Biochemist: A tryptophan in a loop stands out at this site on the [ribosomal protein bS18]-alanine N-acetyltransferase from Peptoniphilus. The binder is a nanobody, and both chains are numbered sequentially, with no antibody scheme.

The target is: MKKITRIANKKDVDAIYEIEVENFEFPWSKNSIENAIVKDDLQDIIITEVDRKIVGYISYMIVFDEIHIANVAVKSEFRGQKISLDLFDFLTKMADEKKLKITLEVEEKNKIAFNLYRKYNFKILGKRNDYYGIDRDAYIMWRE

The starting nanobody is: EVQLVESGGGLVQAGGSLRLSCVASGITVSTMIGAWYRQPPGNERDWVATIYDDYKYYADSVKGRFTVSRDNAKNTLYLQMNSLEPEDTATYYCWDFRRQIWGQGTLVTVSS

Modelled complex:
Amino acid sequence: MKKITRIANKKDVDAIYEIEVENFEFPWSKNSIENAIVKDDLQDIIITEVDRKIVGYISYMIVFDEIHIANVAVKSEFRGQKISLDLFDFLTKMADEKKLKITLEVEEKNKIAFNLYRKYNFKILGKRNDYYGIDRDAYIMWRE
Amino acid sequence: EVQLVESGGGLVQAGGSLRLSCVASGITVSTMIGAWYRQPPGNERDWVATIYDDYKYYADSVKGRFTVSRDNAKNTLYLQMNSLEPEDTATYYCWDFRRQIWGQGTLVTVSS
């Protein structure tokens, strides 16, 4: 079994889209994913492959000295195989090398994601009430 | 509820200028990572410009001609387009990164 974590390229668009549709009620379109990879100078996507199959990704934007995470997703059949750790190891290494901060929003009730982010030294710096809907608050977390 | 509403499009002669507006509701533009995209007829959407705080970023094709800005009091983003070329003809969209929300678009037609 061979795992590779890398920056996405244009050939990865369809595979990323399949994971989007599986994980999100309002998935990005293929055109938006392609824009993030190829056309928008500020956006990019990190992916993890297992045996040449893309199984997870982080989409993000870099503005000033800050990485802003948009989406983090792992194929359902690969959950529990530490794919999110491979993604965050890559992202945080890149952030440290370039001296970038990282920020994200996470639903208050999503304890699994919250615990993952705390493992990578994210701290709560704010909260947005009803961000995901009524009584669905978001923590704003930052990593230095 | 978050909404973005673009306006200010129209017909303009090559070499002319136009200012687009994007009025936001449900989000505050002062903290927004906001962007402008454009979709030329029969083509895909292309990134034009991004504003975050006082930082502004532009696609190479519009550098020096377009300026993105905001007015916090009016909760509005702007795209000032100068030295317009026929190739700038497109539907222009305002976009919010955090919510992944698009406006409805405003058409700009640049005639030669």
């Amino acid at each position: 079994m061979k795992k590779i974590t890398r920056i996405a390229n244009k050939k990865d668009v369809d595979a990323i889209y399949e994971i989007e549709v599986e994980n999100f009620e309002f998935p990005w379109s293929k055109n938006s994913i392609e824009n993030a990879i190829v056309k928008d100078d500020l956006q990019d996507i990190i992916i993890t492959e297992v045996d040449r199959k893309i199984v997870g990704y982080i989409s993000y934007m870099i503005v000033f000295d800050e990485i802003h995470i948009a989406n983090v997703a792992v194929k359902s059949e690969f959950r529990g195989q530490k794919i999110s750790l491979d993604l965050f190891d890559f992202l945080t290494k890149m952030a440290d090398e370039k001296k970038l901060k990282i920020t994200l929003e996470v639903e208050e009730k999503n304890k699994i994601a919250f615990n993952l982010y705390r493992k990578y030294n994210f701290k709560i710096l704010g909260k947005r009430n009803d961000y995901y809907g009524i009584d669905r608050d978001a923590y704003i977390m930052w990593r230095e | 509820e978050v909404q973005l509403v673009e306006s200010g499009g129209g017909l303009v002669q090559a070499g002319g200028s136009l200012r687009l507006s994007c009025v936001a509701s449900g989000i505050t533009v002062s903290t927004m990572i906001g962007a402008w995209y454009r979709q030329p007829p029969g083509n895909e959407r292309d990134w034009v410009a991004t504003i975050y705080d006082d930082y502004k970023y532009y696609a190479d094709s519009v550098k020096g001609r377009f300026t993105v800005s905001r007015d916090n009091a009016k909760n509005t983003l702007y795209l000032q387009m100068n030295s317009l070329e026929p190739e700038d003809t497109a539907t222009y969209y305002c976009w919010d990164f955090r919510r992944q929300i698009w406006g409805q678009g405003t058409l700009v037609t640049v005639s030669s």

Structural biologist: That tryptophan is the target's W28. All the structures and changes in binding here are computed, and none is confirmed by measurement.

Biochemist: In the binder's CDR3, F97 rests against target M61, H68 and A70. Does F97L outperform the starting design, our baseline?

Structural biologist: No, it is predicted to underperform badly. No reliable pose emerges, so I can only infer that leucine fails to fill the space the ring occupies.

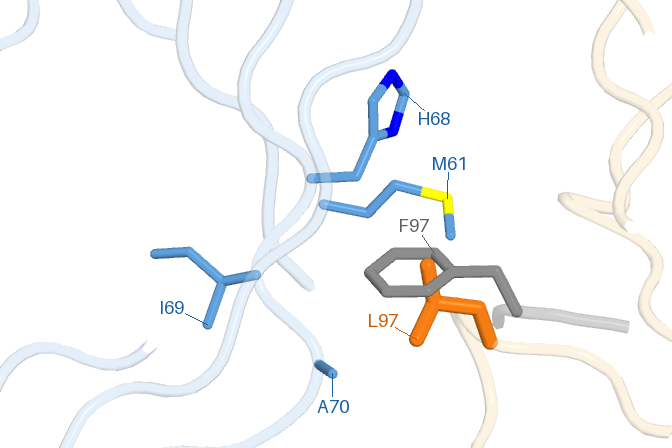
F97L is shown with the old side chain gray, the new one orange, and target M61, H68, I69 and A70 blue. Throughout, dashed lines are the polar contacts of just the one model drawn; a bond that most other predictions lack is treated as absent in the text.

Biochemist: Binder Q100, also in CDR3, lies against target W28 and hydrogen-bonds to it. Does Q100I give better affinity?

Structural biologist: No, poorer predicted affinity. Isoleucine still touches W28 but loses the hydrogen bond, which suggests that the amide is useful here.

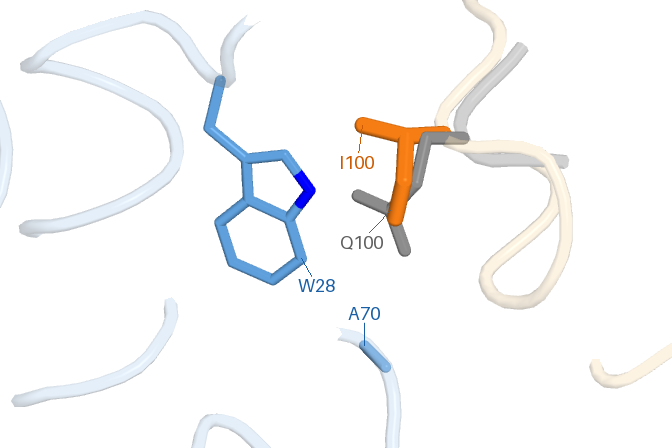
Q100I is shown beside target W28 and A70.

Biochemist: In CDR1, I33 contacts target M61, V63 and H68. Would I33N make binding worse or better?

Structural biologist: Far worse, by prediction, with no dependable placement of the binder. A polar amide may be poorly tolerated against this largely nonpolar patch.

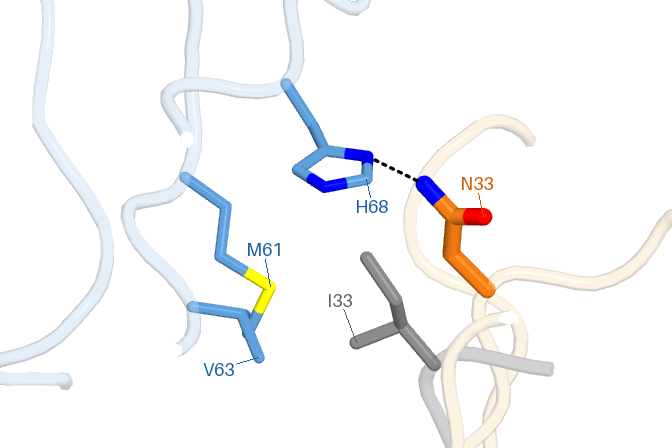
I33N is shown with target M61, V63 and H68.

Biochemist: In CDR2, Y55 leans on target F64. Is Y55M a gain or a loss?

Structural biologist: A predicted loss. Methionine only grazes target E66, and the binder shifts, giving up framework contacts with target N35, K39 and Q43. New contacts elsewhere apparently do not compensate.

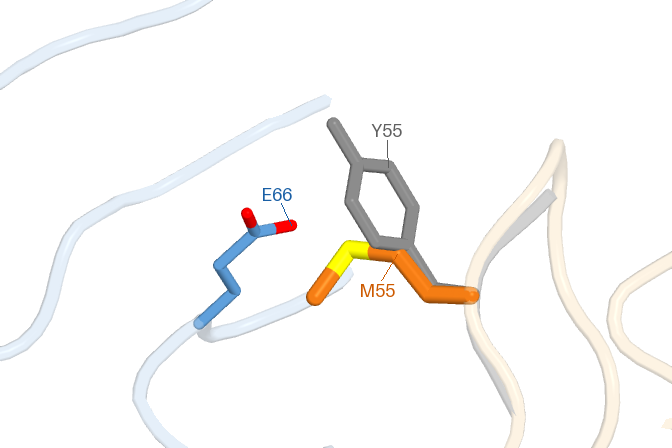
Y55M is shown near target E66, with the old binder laid onto the new pose.

Biochemist: Binder R99 lies against target Y131, and binder F97 against target M61, H68 and A70. How does combining F97L with R99Q rank?

Structural biologist: Far below the baseline in the prediction, without a trustworthy pose. F97L alone fares similarly, so this says little about R99Q except that it offers no rescue.

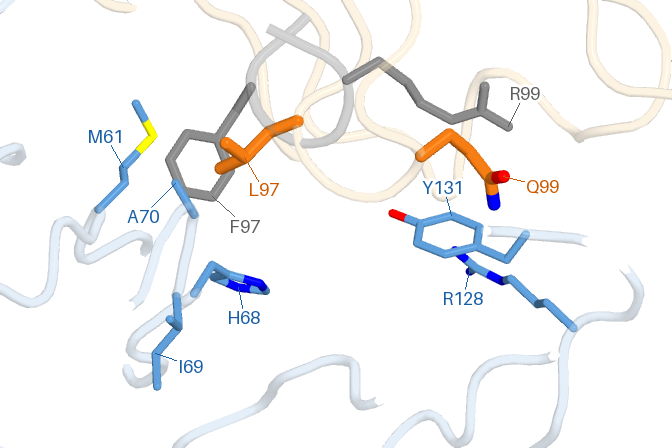
F97L and R99Q are shown with target M61, H68, A70, R128 and Y131.

Biochemist: Back at binder Y55, next to target F64, does Y55E outperform the baseline?

Structural biologist: No, it is expected to fall far short. The pose is uncertain, but repulsion from the nearby target E66 is a plausible cause.

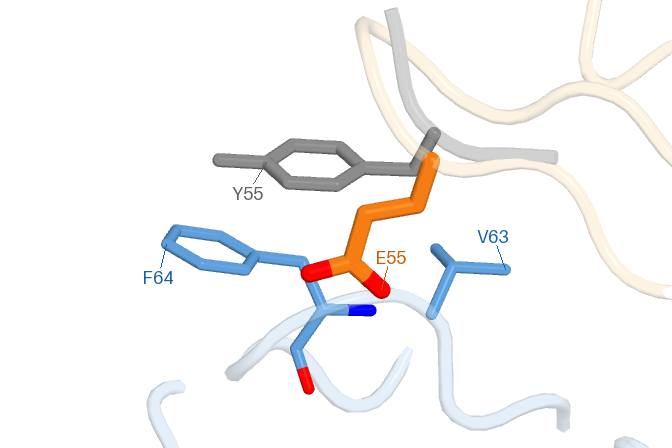
Y55E is laid onto the earlier pose beside target V63 and F64.

Biochemist: T50 in CDR2 touches target L42. Does T50I improve affinity?

Structural biologist: Yes, predicted affinity improves, and this becomes the baseline. The binder repositions, with I50 against target V63, while its T31 reaches target R128 and its I33 leaves V63. Isoleucine probably suits the nonpolar strand surface, though the rearrangement may contribute too.

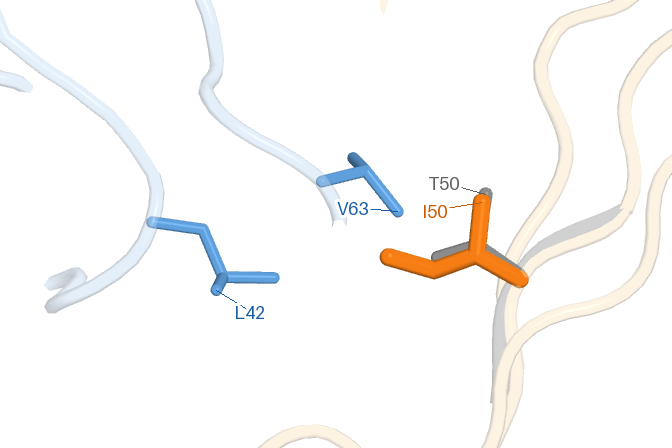
T50I is shown with target L42 and V63, with the old binder laid onto the new pose.

Biochemist: In this pose, binder Y55 has no consistent partner. Would Y55R make binding worse or better?

Structural biologist: Better, as modelled, and it joins T50I in the baseline. Arginine forms a salt bridge with target E66. Charge pairing would also explain why neutral methionine does not help and glutamate fares so poorly.

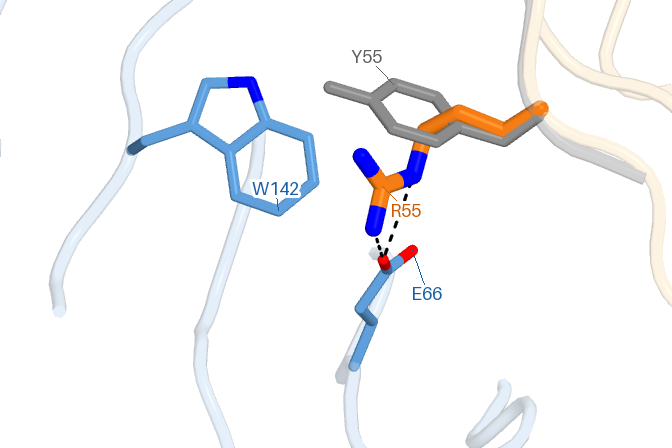
Y55R is shown with target E66 and W142.

Biochemist: Binder I33 now touches only target H68. Is I33S a gain or a loss?

Structural biologist: Seemingly a wash in the prediction, so isoleucine stays. Serine makes no lasting contact, and other contacts come and go. The contrast with I33N may reflect serine's smaller size, or this position mattering less in the shifted pose.

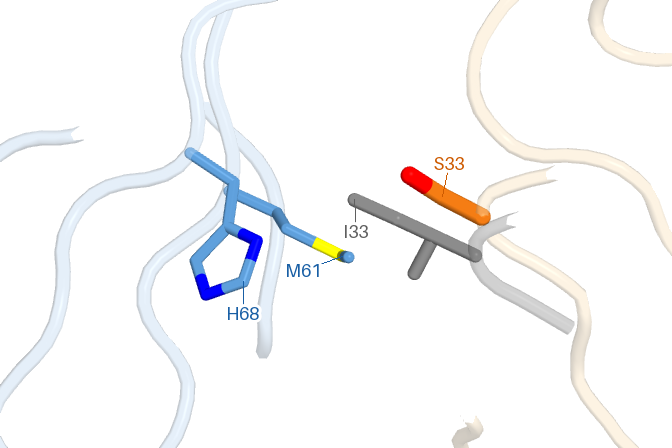
I33S is shown with target M61 and H68.

Biochemist: Binder R55 pairs with target E66. Where does R55G rank?

Structural biologist: Below the baseline in predicted binding. Glycine loses the salt bridge, and binder Y57 also loses its hydrogen bond to E66. That supports the idea that engaging this carboxylate matters.

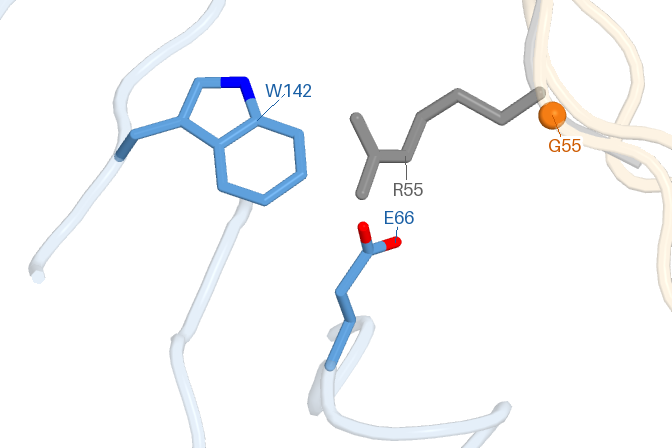
R55G is shown with target E66 and W142.

Biochemist: Binder F97 now nestles among target W28, Q43, Y60, M61, H68 and A70. Does F97L outperform this baseline?

Structural biologist: No, it is again predicted to underperform by a wide margin. Leucine reaches Q43, M61 and A70 but misses W28, Y60 and H68. The pocket seems to need a broad ring to reach its aromatic residues.

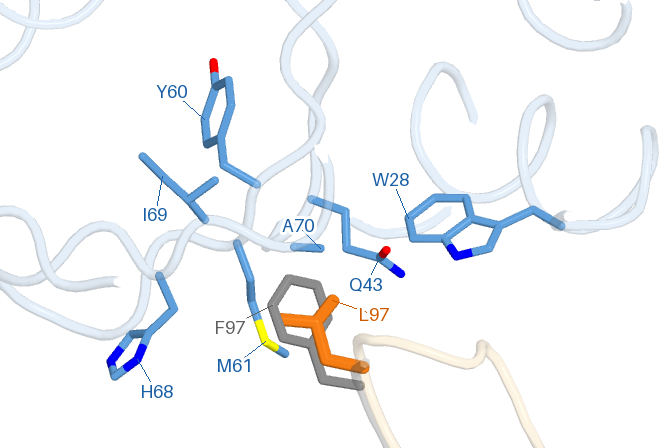
F97L is shown among target W28, Q43, Y60, M61, H68 and A70.

Biochemist: Y52 in CDR2 sits against target H68 and hydrogen-bonds to target E105. Does Y52L give better affinity?

Structural biologist: No, computed affinity is poorer. Leucine keeps the H68 contact but has no hydroxyl for E105, and the bond from binder Y57 to target E66 also goes. Nonpolar contact alone appears insufficient.

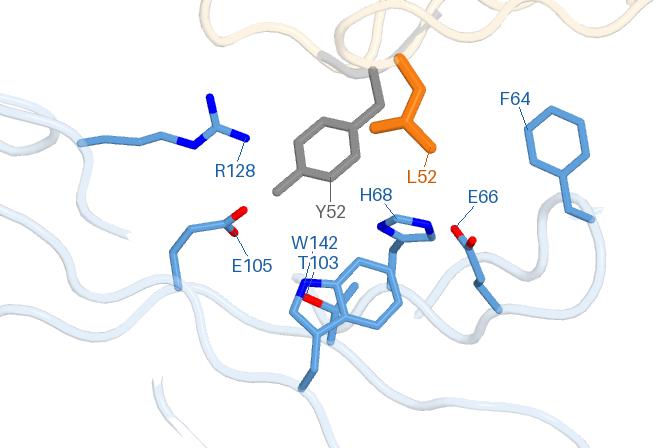
Y52L is shown with target residues including E66, H68 and E105.

Biochemist: Its neighbor D53 forms a salt bridge with target R128. Would D53W be worse or better?

Structural biologist: Worse, the prediction says. Tryptophan lies against target R128 and I140, but the added surface probably does not repay the lost charge pair.

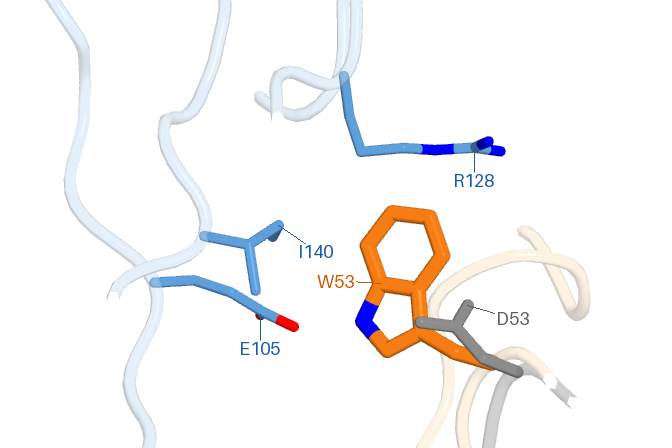
D53W is shown with target E105, R128 and I140.

Biochemist: Binder Q100 now touches target W28 and S32 and hydrogen-bonds to target Q43. Is Q100E a gain or a loss?

Structural biologist: A large predicted loss. Glutamate still touches W28 and S32, but its hydrogen bond goes to S32 instead. The binder moves, and its I50, Y57 and R99 lose their interactions with target V63, E66 and F26, respectively. Since isoleucine also falls short, this position may need a neutral side chain that can donate a hydrogen bond.

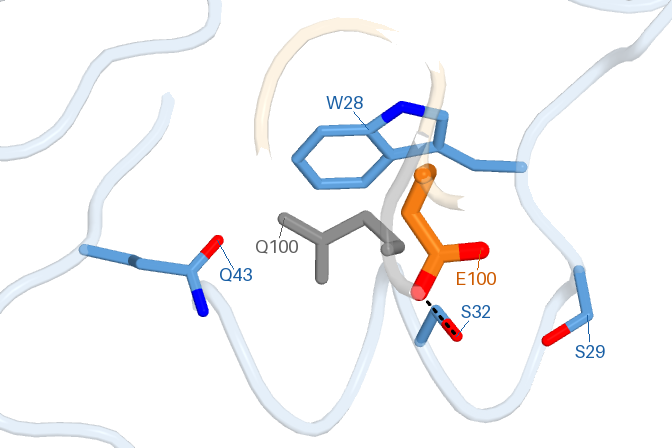
Q100E is shown with target W28, S29, S32 and Q43.

Biochemist: In CDR1, T31 contacts target R128 and Y131, while I33 contacts target H68. How does T31F with I33L rank?

Structural biologist: Above the baseline in predicted binding, so both mutations are kept. Binder F31 retains both neighbors and adds a backbone hydrogen bond to R128, while binder L33 reaches target M61 as well as H68. A closer fit is the likely reason, but neither mutation can be credited separately.

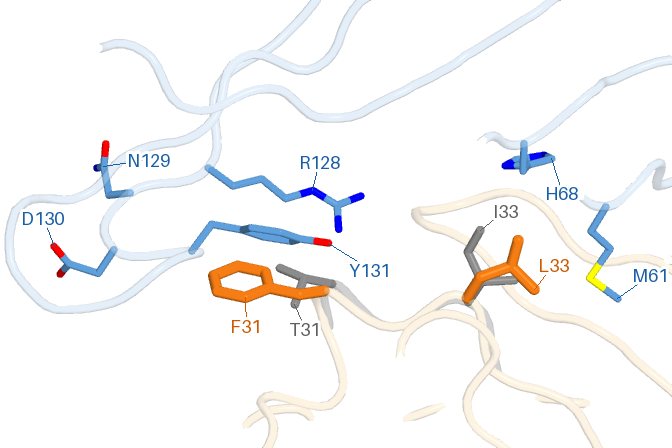
T31F and I33L are shown with target M61, H68, R128 and Y131.

Biochemist: Which design is best overall?

Structural biologist: The one carrying T31F, I33L, T50I and Y55R. It is predicted to bind far better than the start, and its interface is modelled with confidence.

Its sequence is: EVQLVESGGGLVQAGGSLRLSCVASGITVSFMLGAWYRQPPGNERDWVAIIYDDRKYYADSVKGRFTVSRDNAKNTLYLQMNSLEPEDTATYYCWDFRRQIWGQGTLVTVSS

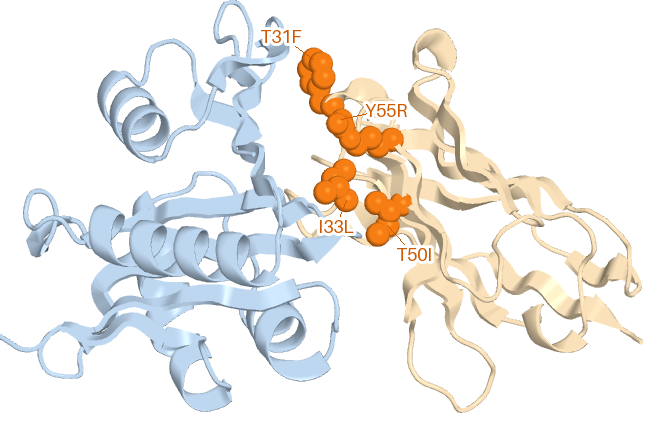
The whole final complex shows the target in pale blue and the binder in pale orange, with side chains that differ from the start as orange spheres.

Biochemist: What does this target want from a binder?

Structural biologist: In CDR3, the predictions favor an aromatic F97 in the pocket around target W28, M61 and H68, and the neutral amide of Q100 beside target W28 and Q43. In CDR2, they favor a nonpolar I50 on target V63, along with matched polar partners: binder Y52 with target E105, binder R55 with target E66, and aspartate over tryptophan at 53, although its salt bridge is not seen in the final interface. In CDR1, they favor F31 and L33 together, against the target's R128–Y131 loop and its M61 and H68.

They argue against leucine at binder positions 52 or 97, isoleucine or glutamate at 100, and methionine, glycine or especially glutamate at 55. Asparagine at 33 is also strongly disfavored, at least in the starting design.